Mutating a minibinder against a fungal F5/8 type C domain

The target is an F5/8 type C domain-containing protein from Chytriomycetaceae.

Target sequence: MASIISSDVKIKVSSTLNKDSKSFGKQYLTDGDLETCWNSDQGTSQWIIAEFPRSVSPSQVVLMFQGGFTSSQVLVFSAPSPLASSSPDWTQLTQLYPEDSNKLQTFDVASSAASAVRSLKFVFTECSDTYGRIVVYKLDVLGAAVE

Starting binder sequence: QSESEEEQEYLLANMPILTKKAYKIIKRKLEKELEKKGKKEEEKKEILKKNFKLFLESLDNARKILKEKKIKDEEEALEIIIEEAYKVIIKENQ

The predicted pose of the binder on its target:
């Protein structure tokens, strides 16, 4: 079981703090550099979408937050194709319950609906920050490519 | 809600910036120590990566201390963050 987040996976985010992608952009979620992080803007609807260039079967999600800027609940959705964030066609795979901690956290996400996935959406529904900011040093997904 | 509580909430809201400031200080010192020991570039990268993970993990306790002591001053907060980081980094390297 290995990372399925490769350089050809497209990452989209709900927002970036002050629209400053240089400092806080989505590229820092998956660049392999833990010193860099994505910062969302303020708000109540924060999410990340990963679009895979081939079908995958996700098994685990890995997250590393900034403590105080976490979410105690993360909804995980999948789709067999790229979708807009607001699409009604997302299928919910699971819910994650992260600790409000700077520690690297790993979650099982395997389900019968987790085969032939082309997109994943992570929705942060219970932000610890009063203003709804999410700060993530690492997002990874472990699993396998699917034929 | 008092003025003191509002000032502490502002400090805590600034934790991502404080985290970066603290680690710049820690990383500079660690890099100098590794250069003095003659570590190769690849080995230095692995050590620094491990130490950054330890630094981030130490922030849980640092944040707890900042809240318990109602710290409002940025310089005092940085001292606490750096002290907690060194406790974890030194312990791991023993």

All structures and binding effects described here were predicted by computer, and none was measured.

The first variant carried Leu59Arg, in the binder's second helix, and it came out far behind the starting design in the prediction. Leu59 had rested against the target's Asn102. With arginine there, the binder could not be placed on the target with confidence, so the new contacts were unknown. A long, charged side chain may be hard to accommodate where a compact, nonpolar one had fitted. The starting design remained the incumbent, the best so far and the basis for the next mutation.

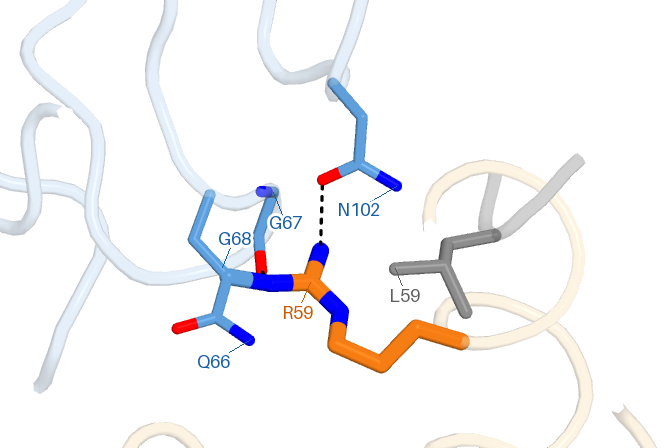
Leu59Arg near the target's Gln66, Gly67, Gly68 and Asn102, with the old side chain in gray, the new one in orange and target residues in blue. The close-ups each come from a single predicted structure, whose polar contacts are dashed; the text follows the consensus of the predictions, so the two can differ.

Thr19Asn, in the first helix, was expected to be a much weaker binder. Thr19 had formed a hydrogen bond with the target's Gln66, whereas the variant had no reliable modelled position. Asparagine can also form hydrogen bonds, but its polar atoms sit farther from the backbone and it lacks threonine's methyl group, so it may have been the wrong shape for this spot.

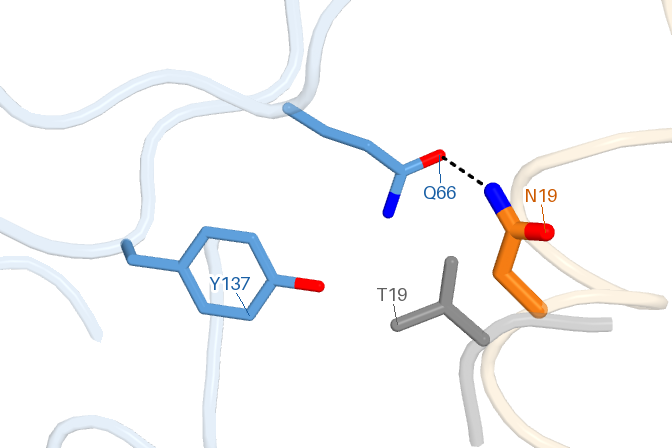
Thr19Asn beside the target's Gln66 and Tyr137.

With Leu56Ile, in the second helix, the modelled interface deteriorated sharply. Leucine had packed against the target's Met64 and Tyr137, and isoleucine kept both while adding Asn102. Elsewhere, the binder's Pro16 and Ile17 reached the target's Val135 and Phe24, respectively, and its Arg63 bonded to the backbone of the target's Gly67. These gains do not explain the result. Isoleucine branches closer to the backbone, which may have spoiled the fit.

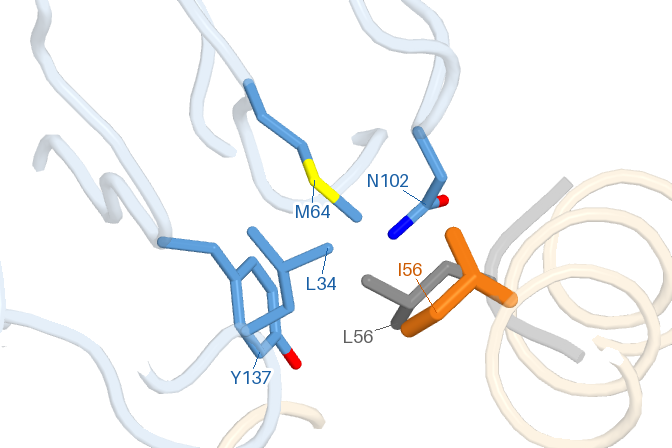
Leu56Ile among the target's Leu34, Met64, Asn102 and Tyr137.

Met15Phe, in the first helix, produced a large predicted loss. Methionine had only grazed the target's Gln66 and Phe69, and with phenylalanine the arrangement of the complex became too uncertain to interpret. One possibility is that a flexible chain could tuck in at the edge of the interface where a rigid ring could not.

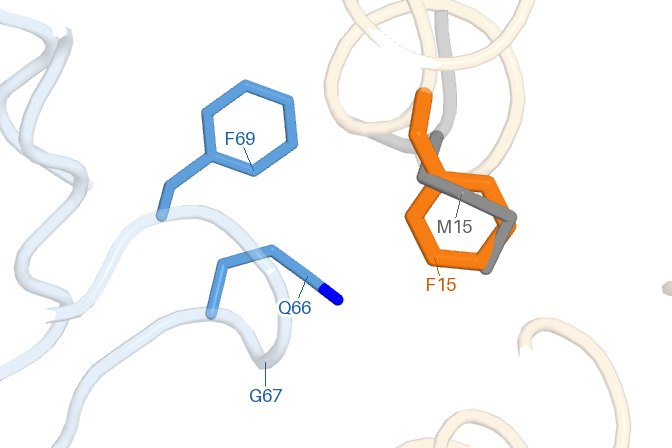
Met15Phe near the target's Gln66, Gly67 and Phe69.

Val88Ala, in the third helix, outperformed the incumbent in silico. Neither valine nor alanine touched the target consistently, and the only change at the interface was that the binder's Lys27 stopped packing against the target's Glu35. The contacts therefore offered no explanation. Alanine is smaller and favors helices more than valine does, so the benefit may have arisen within the binder's own fold. This variant became the incumbent.

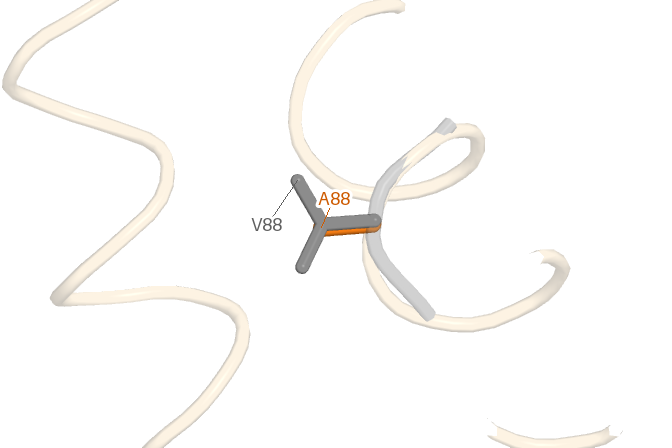
Val88Ala, with no target residue close enough to be shown.

Arg63Gln, in the second helix, came out behind in the prediction. Arginine had lain against the target's Gly67 and held Asp100 through both a salt bridge and a hydrogen bond to its backbone. Glutamine instead formed hydrogen bonds with the target's Asn102 and the backbone of Gly67, while the binder's Lys27 resumed packing on the target's Glu35. The shorter, neutral side chain thus found partners, but these apparently did not make up for the lost charge pair.

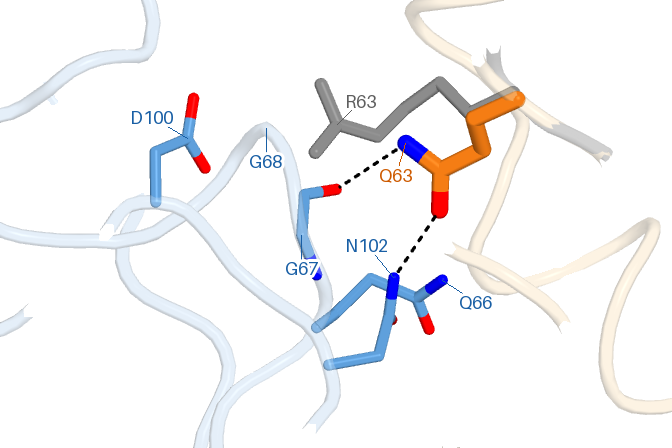
Arg63Gln with the target's Gln66, Gly67, Gly68, Asp100 and Asn102.

The Leu59Ala variant underperformed by a wide margin in silico. Alanine gave up leucine's contact with the target's Asn102 and merely brushed Gln66, and the binder shifted on the target. Its Ala13, Met15 and Pro16 picked up the target's Tyr131, Phe69 and Val135, respectively. However, its Thr19 and Asp60 lost hydrogen bonds to the target's Gln66 and Ser101, and its Glu57 came away from the target's Lys103. Together with the arginine result, this suggested that a medium-sized nonpolar side chain here helps seat the binder.

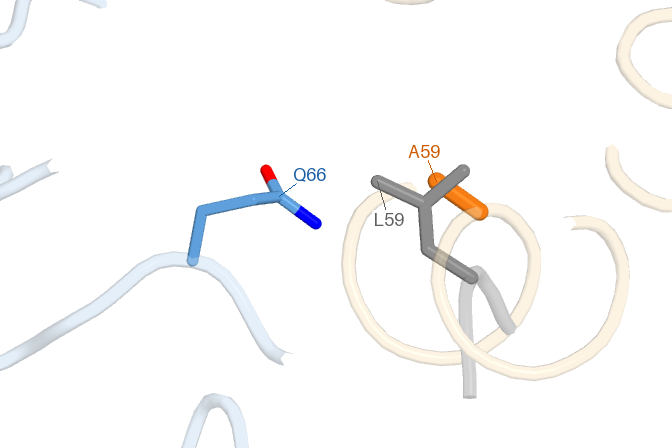
Leu59Ala near the target's Gln66, with the old binder superimposed on the new pose.

Pro16Gln, in the first helix, made the modelled interface much worse. Proline had sat against the target's Phe69, while glutamine made only glancing contact with the target's Cys37, Asn39, Gln66, Val135 and Tyr137. The binder's Thr19 also lost its hydrogen bond to the target's Gln66. Proline's compact, nonpolar ring is a good partner for an aromatic side chain, and a flexible amide probably could not reproduce that fit.

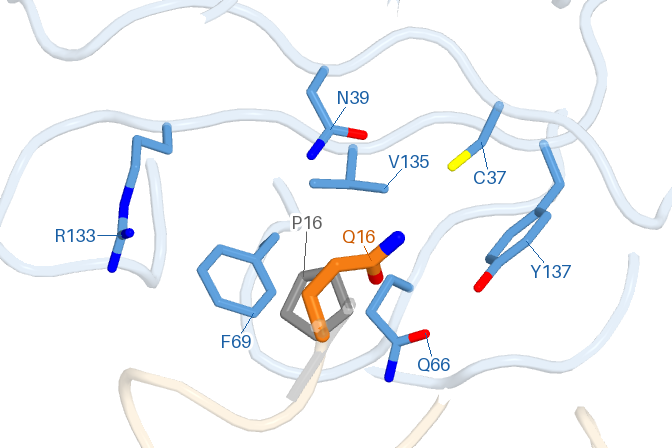
Pro16Gln surrounded by the target's Cys37, Asn39, Gln66, Phe69, Arg133, Val135 and Tyr137.

Tyr23Trp, also in the first helix, was expected to be a stronger binder. Tyrosine had packed against the target's Glu35, and tryptophan kept that contact and added a hydrogen bond to it. The binder's Pro16 also gained contact with the target's Gln66, and its Leu56 with the target's Asn102. Tryptophan plausibly suits a glutamate because its broad ring can cover the carbon chain while its NH donates a hydrogen bond. The new incumbent carried Tyr23Trp along with Val88Ala.

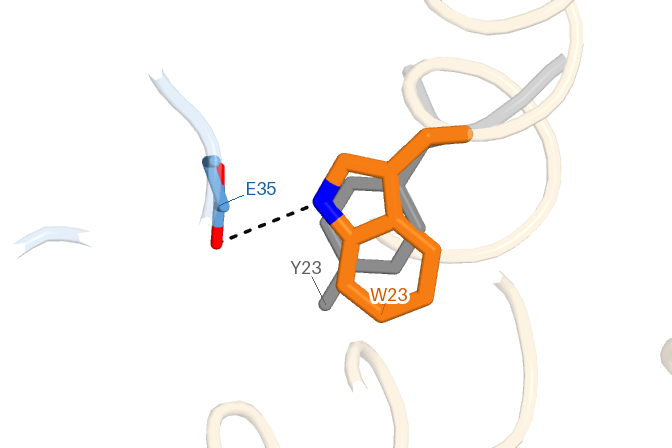
Tyr23Trp next to the target's Glu35.

Pro16Asn led to a steep predicted loss. Proline now lay against both Gln66 and Phe69 of the target, and asparagine retained only Phe69. The binder's Leu56 also slipped off the target's Asn102. With a long and a short amide both faring poorly, the position seemed to need proline's shape or its constraint on the backbone, beyond simple contact with the aromatic ring.

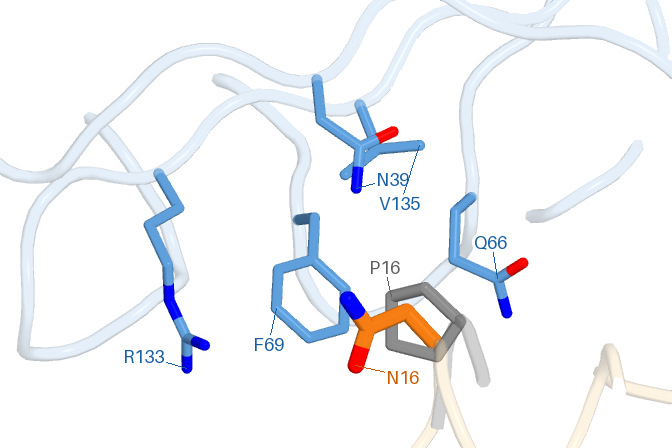
Pro16Asn with the target's Asn39, Gln66, Phe69, Arg133 and Val135.

Glu57Asn, in the second helix, fell far behind in the prediction. Glutamate had packed alongside the target's Lys103, but asparagine hardly reached that residue or the neighboring Asn102. The binder's Pro16 lost the target's Gln66 as well. Glutamate's extra length probably mattered, and its negative charge may have helped near a lysine, although the modelled contact was not a salt bridge.

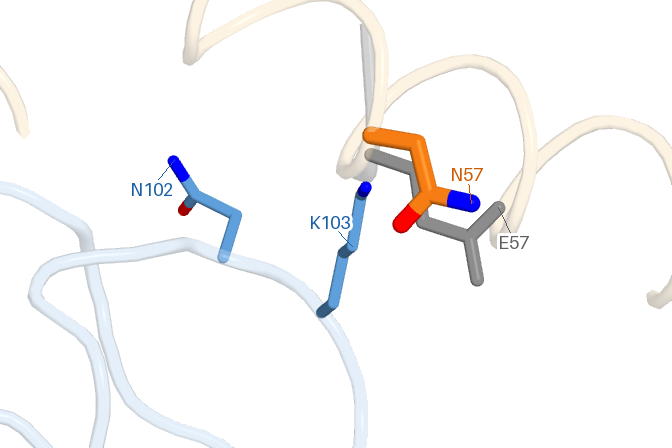
Glu57Asn beside the target's Asn102 and Lys103.

Lys40Ser, in a loop of the binder, left the modelled interface about as good as before. Neither side chain made lasting contact with the target, which fits the lack of any clear effect from removing a charge there. The mutation was not carried forward.

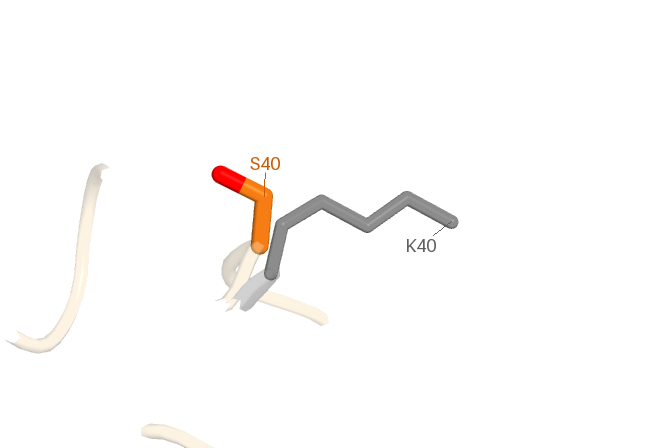
Lys40Ser, with no target residue near enough to appear.

The Thr19Ser variant was expected to be a far weaker binder. Serine kept a hydroxyl group, yet threonine's hydrogen bond to the target's Gln66 faded to a slight touch. The binder's Pro16 and Leu56 lost the target's Gln66 and Asn102, respectively. In exchange, its Glu9 formed a hydrogen bond with the target's Thr130 and its Lys27 packed on the target's Glu35. Since asparagine had also done badly, polarity alone seemed insufficient, and threonine's methyl branch may hold the hydroxyl in a useful orientation.

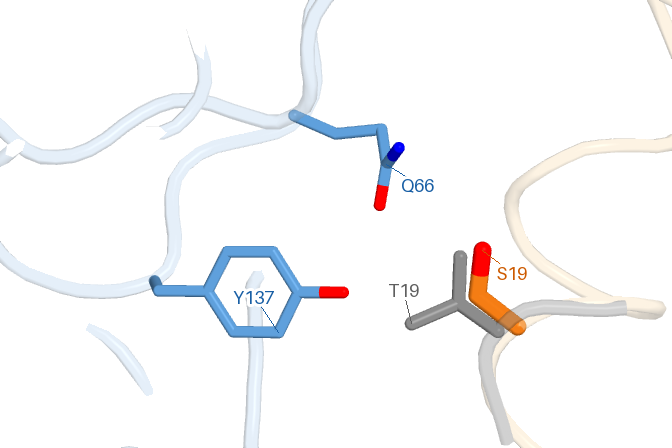
Thr19Ser beside the target's Gln66 and Tyr137.

Gln8Leu, early in the first helix, performed about level with the incumbent in silico. Neither glutamine nor leucine engaged the target steadily, so the added nonpolar surface presumably had nothing on the target to cover. The incumbent kept its glutamine.

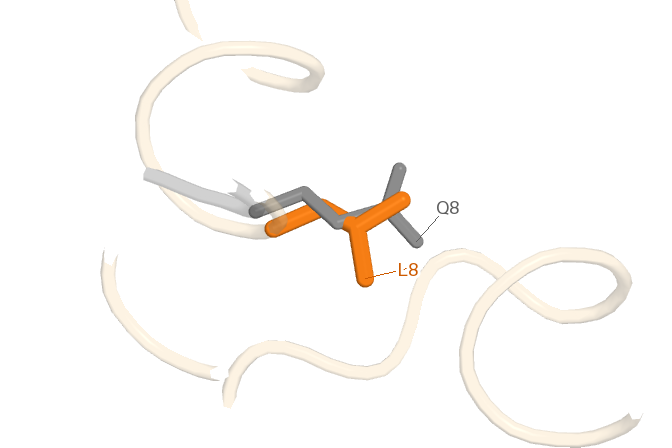
Gln8Leu, with no target residue within range of the view.

Leu56Trp caused a marked deterioration in the modelled interface. Like leucine, tryptophan packed against the target's Met64, Asn102 and Tyr137, and it added a hydrogen bond to the backbone of Asn102. Meanwhile, the binder's Phe52 lost the target's Tyr137, perhaps displaced by the larger ring. Both isoleucine and tryptophan had preserved this position's partners and still fallen well short, which pointed to a site that prefers leucine's particular shape.

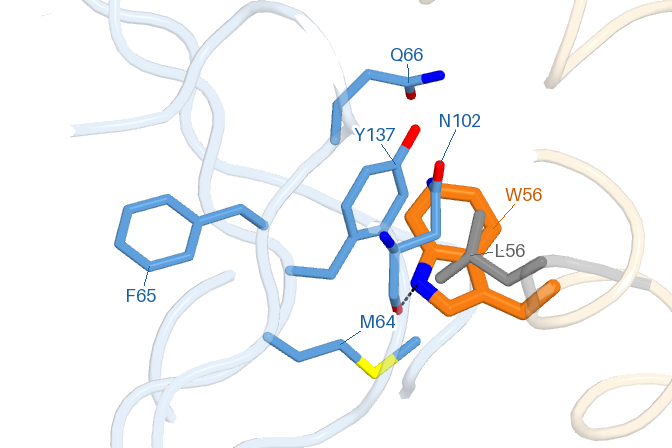
Leu56Trp among the target's Met64, Phe65, Gln66, Asn102 and Tyr137.

Phe52Ile, in the second helix, came out ahead in the prediction. Phenylalanine had contacted the target's Leu34, Glu35 and Tyr137, and isoleucine kept Leu34 and Glu35 while letting go of Tyr137. The binder's Lys53 and Leu56 both gained contact with the target's Leu34, and its Lys27 packed on the target's Glu35 again, though Leu56 left the target's Asn102. The smaller side chain may have allowed its neighbors to close in around Leu34. Phe52Ile joined Tyr23Trp and Val88Ala in the incumbent.

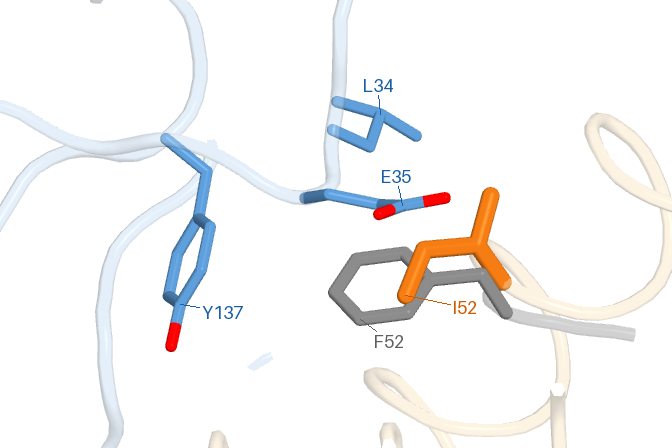
Phe52Ile with the target's Leu34, Glu35 and Tyr137.

Ile17Pro, in the first helix, brought a large predicted loss. Neither residue had a steady contact with the target, but the binder moved. Its Thr19 lost the hydrogen bond to the target's Gln66, and its Leu56 and Glu57 parted from the target's Leu34 and Lys103, respectively. Proline cannot donate a backbone hydrogen bond, and placing one directly after Pro16 probably distorted the helix that presents Thr19.

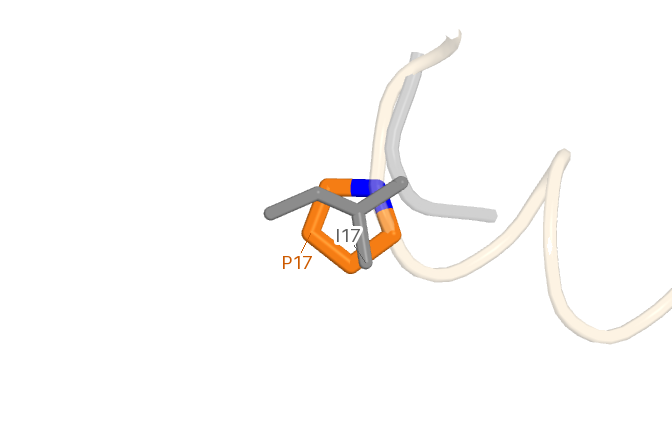
Ile17Pro, with the old binder superimposed on the new pose and no target residue close enough to be shown.

The best design overall combined Tyr23Trp, Phe52Ile and Val88Ala. It was expected to be a much stronger binder than the starting design, and its interface was modelled with confidence.

Final binder sequence: QSESEEEQEYLLANMPILTKKAWKIIKRKLEKELEKKGKKEEEKKEILKKNIKLFLESLDNARKILKEKKIKDEEEALEIIIEEAYKAIIKENQ

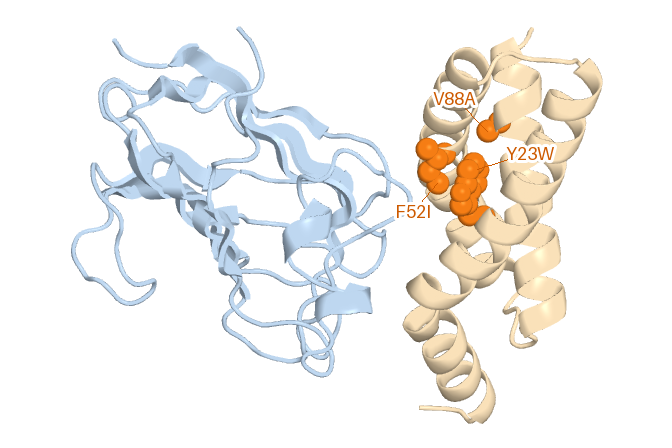
The whole final complex, with the target in pale blue, the binder in pale orange and the side chains that differ from the start as orange spheres.

For this target, the predictions favor a binder that lays two helices across a site made mostly of loops. On the first helix, they favor proline at position 16 against the target's Gln66 and Phe69, threonine at 19 to hydrogen-bond with Gln66, and tryptophan at 23 to both cover and bond with Glu35. In the final model, the binder's Lys20 and Lys27 also held the target's Glu35, through a backbone hydrogen bond and a salt bridge, respectively, although neither lysine was varied.

On the second helix, the predictions favor medium-sized aliphatic side chains: isoleucine at 52 against the target's Leu34 and Glu35, leucine at 56 against Leu34, Met64 and Tyr137, and leucine at 59 against Asn102. Charged residues complement the target's loop from Asp100 to Lys103, with glutamate at 57 alongside Lys103 and arginine at 63 paired with Asp100. The binder's Asp60, also untested, bonded to the target's Ser101 and Asn102 and formed a salt bridge with Lys103.

The predictions argue against aromatic bulk at binder positions 15 and 56, shorter neutral amides at 57 and 63, arginine or alanine at 59, and proline at 17. Even conservative swaps were costly at 19 and 56, and extra contacts were no guarantee of a predicted gain. Away from the interface, positions 8 and 40 tolerated the changes tried, while alanine was favored over valine at 88.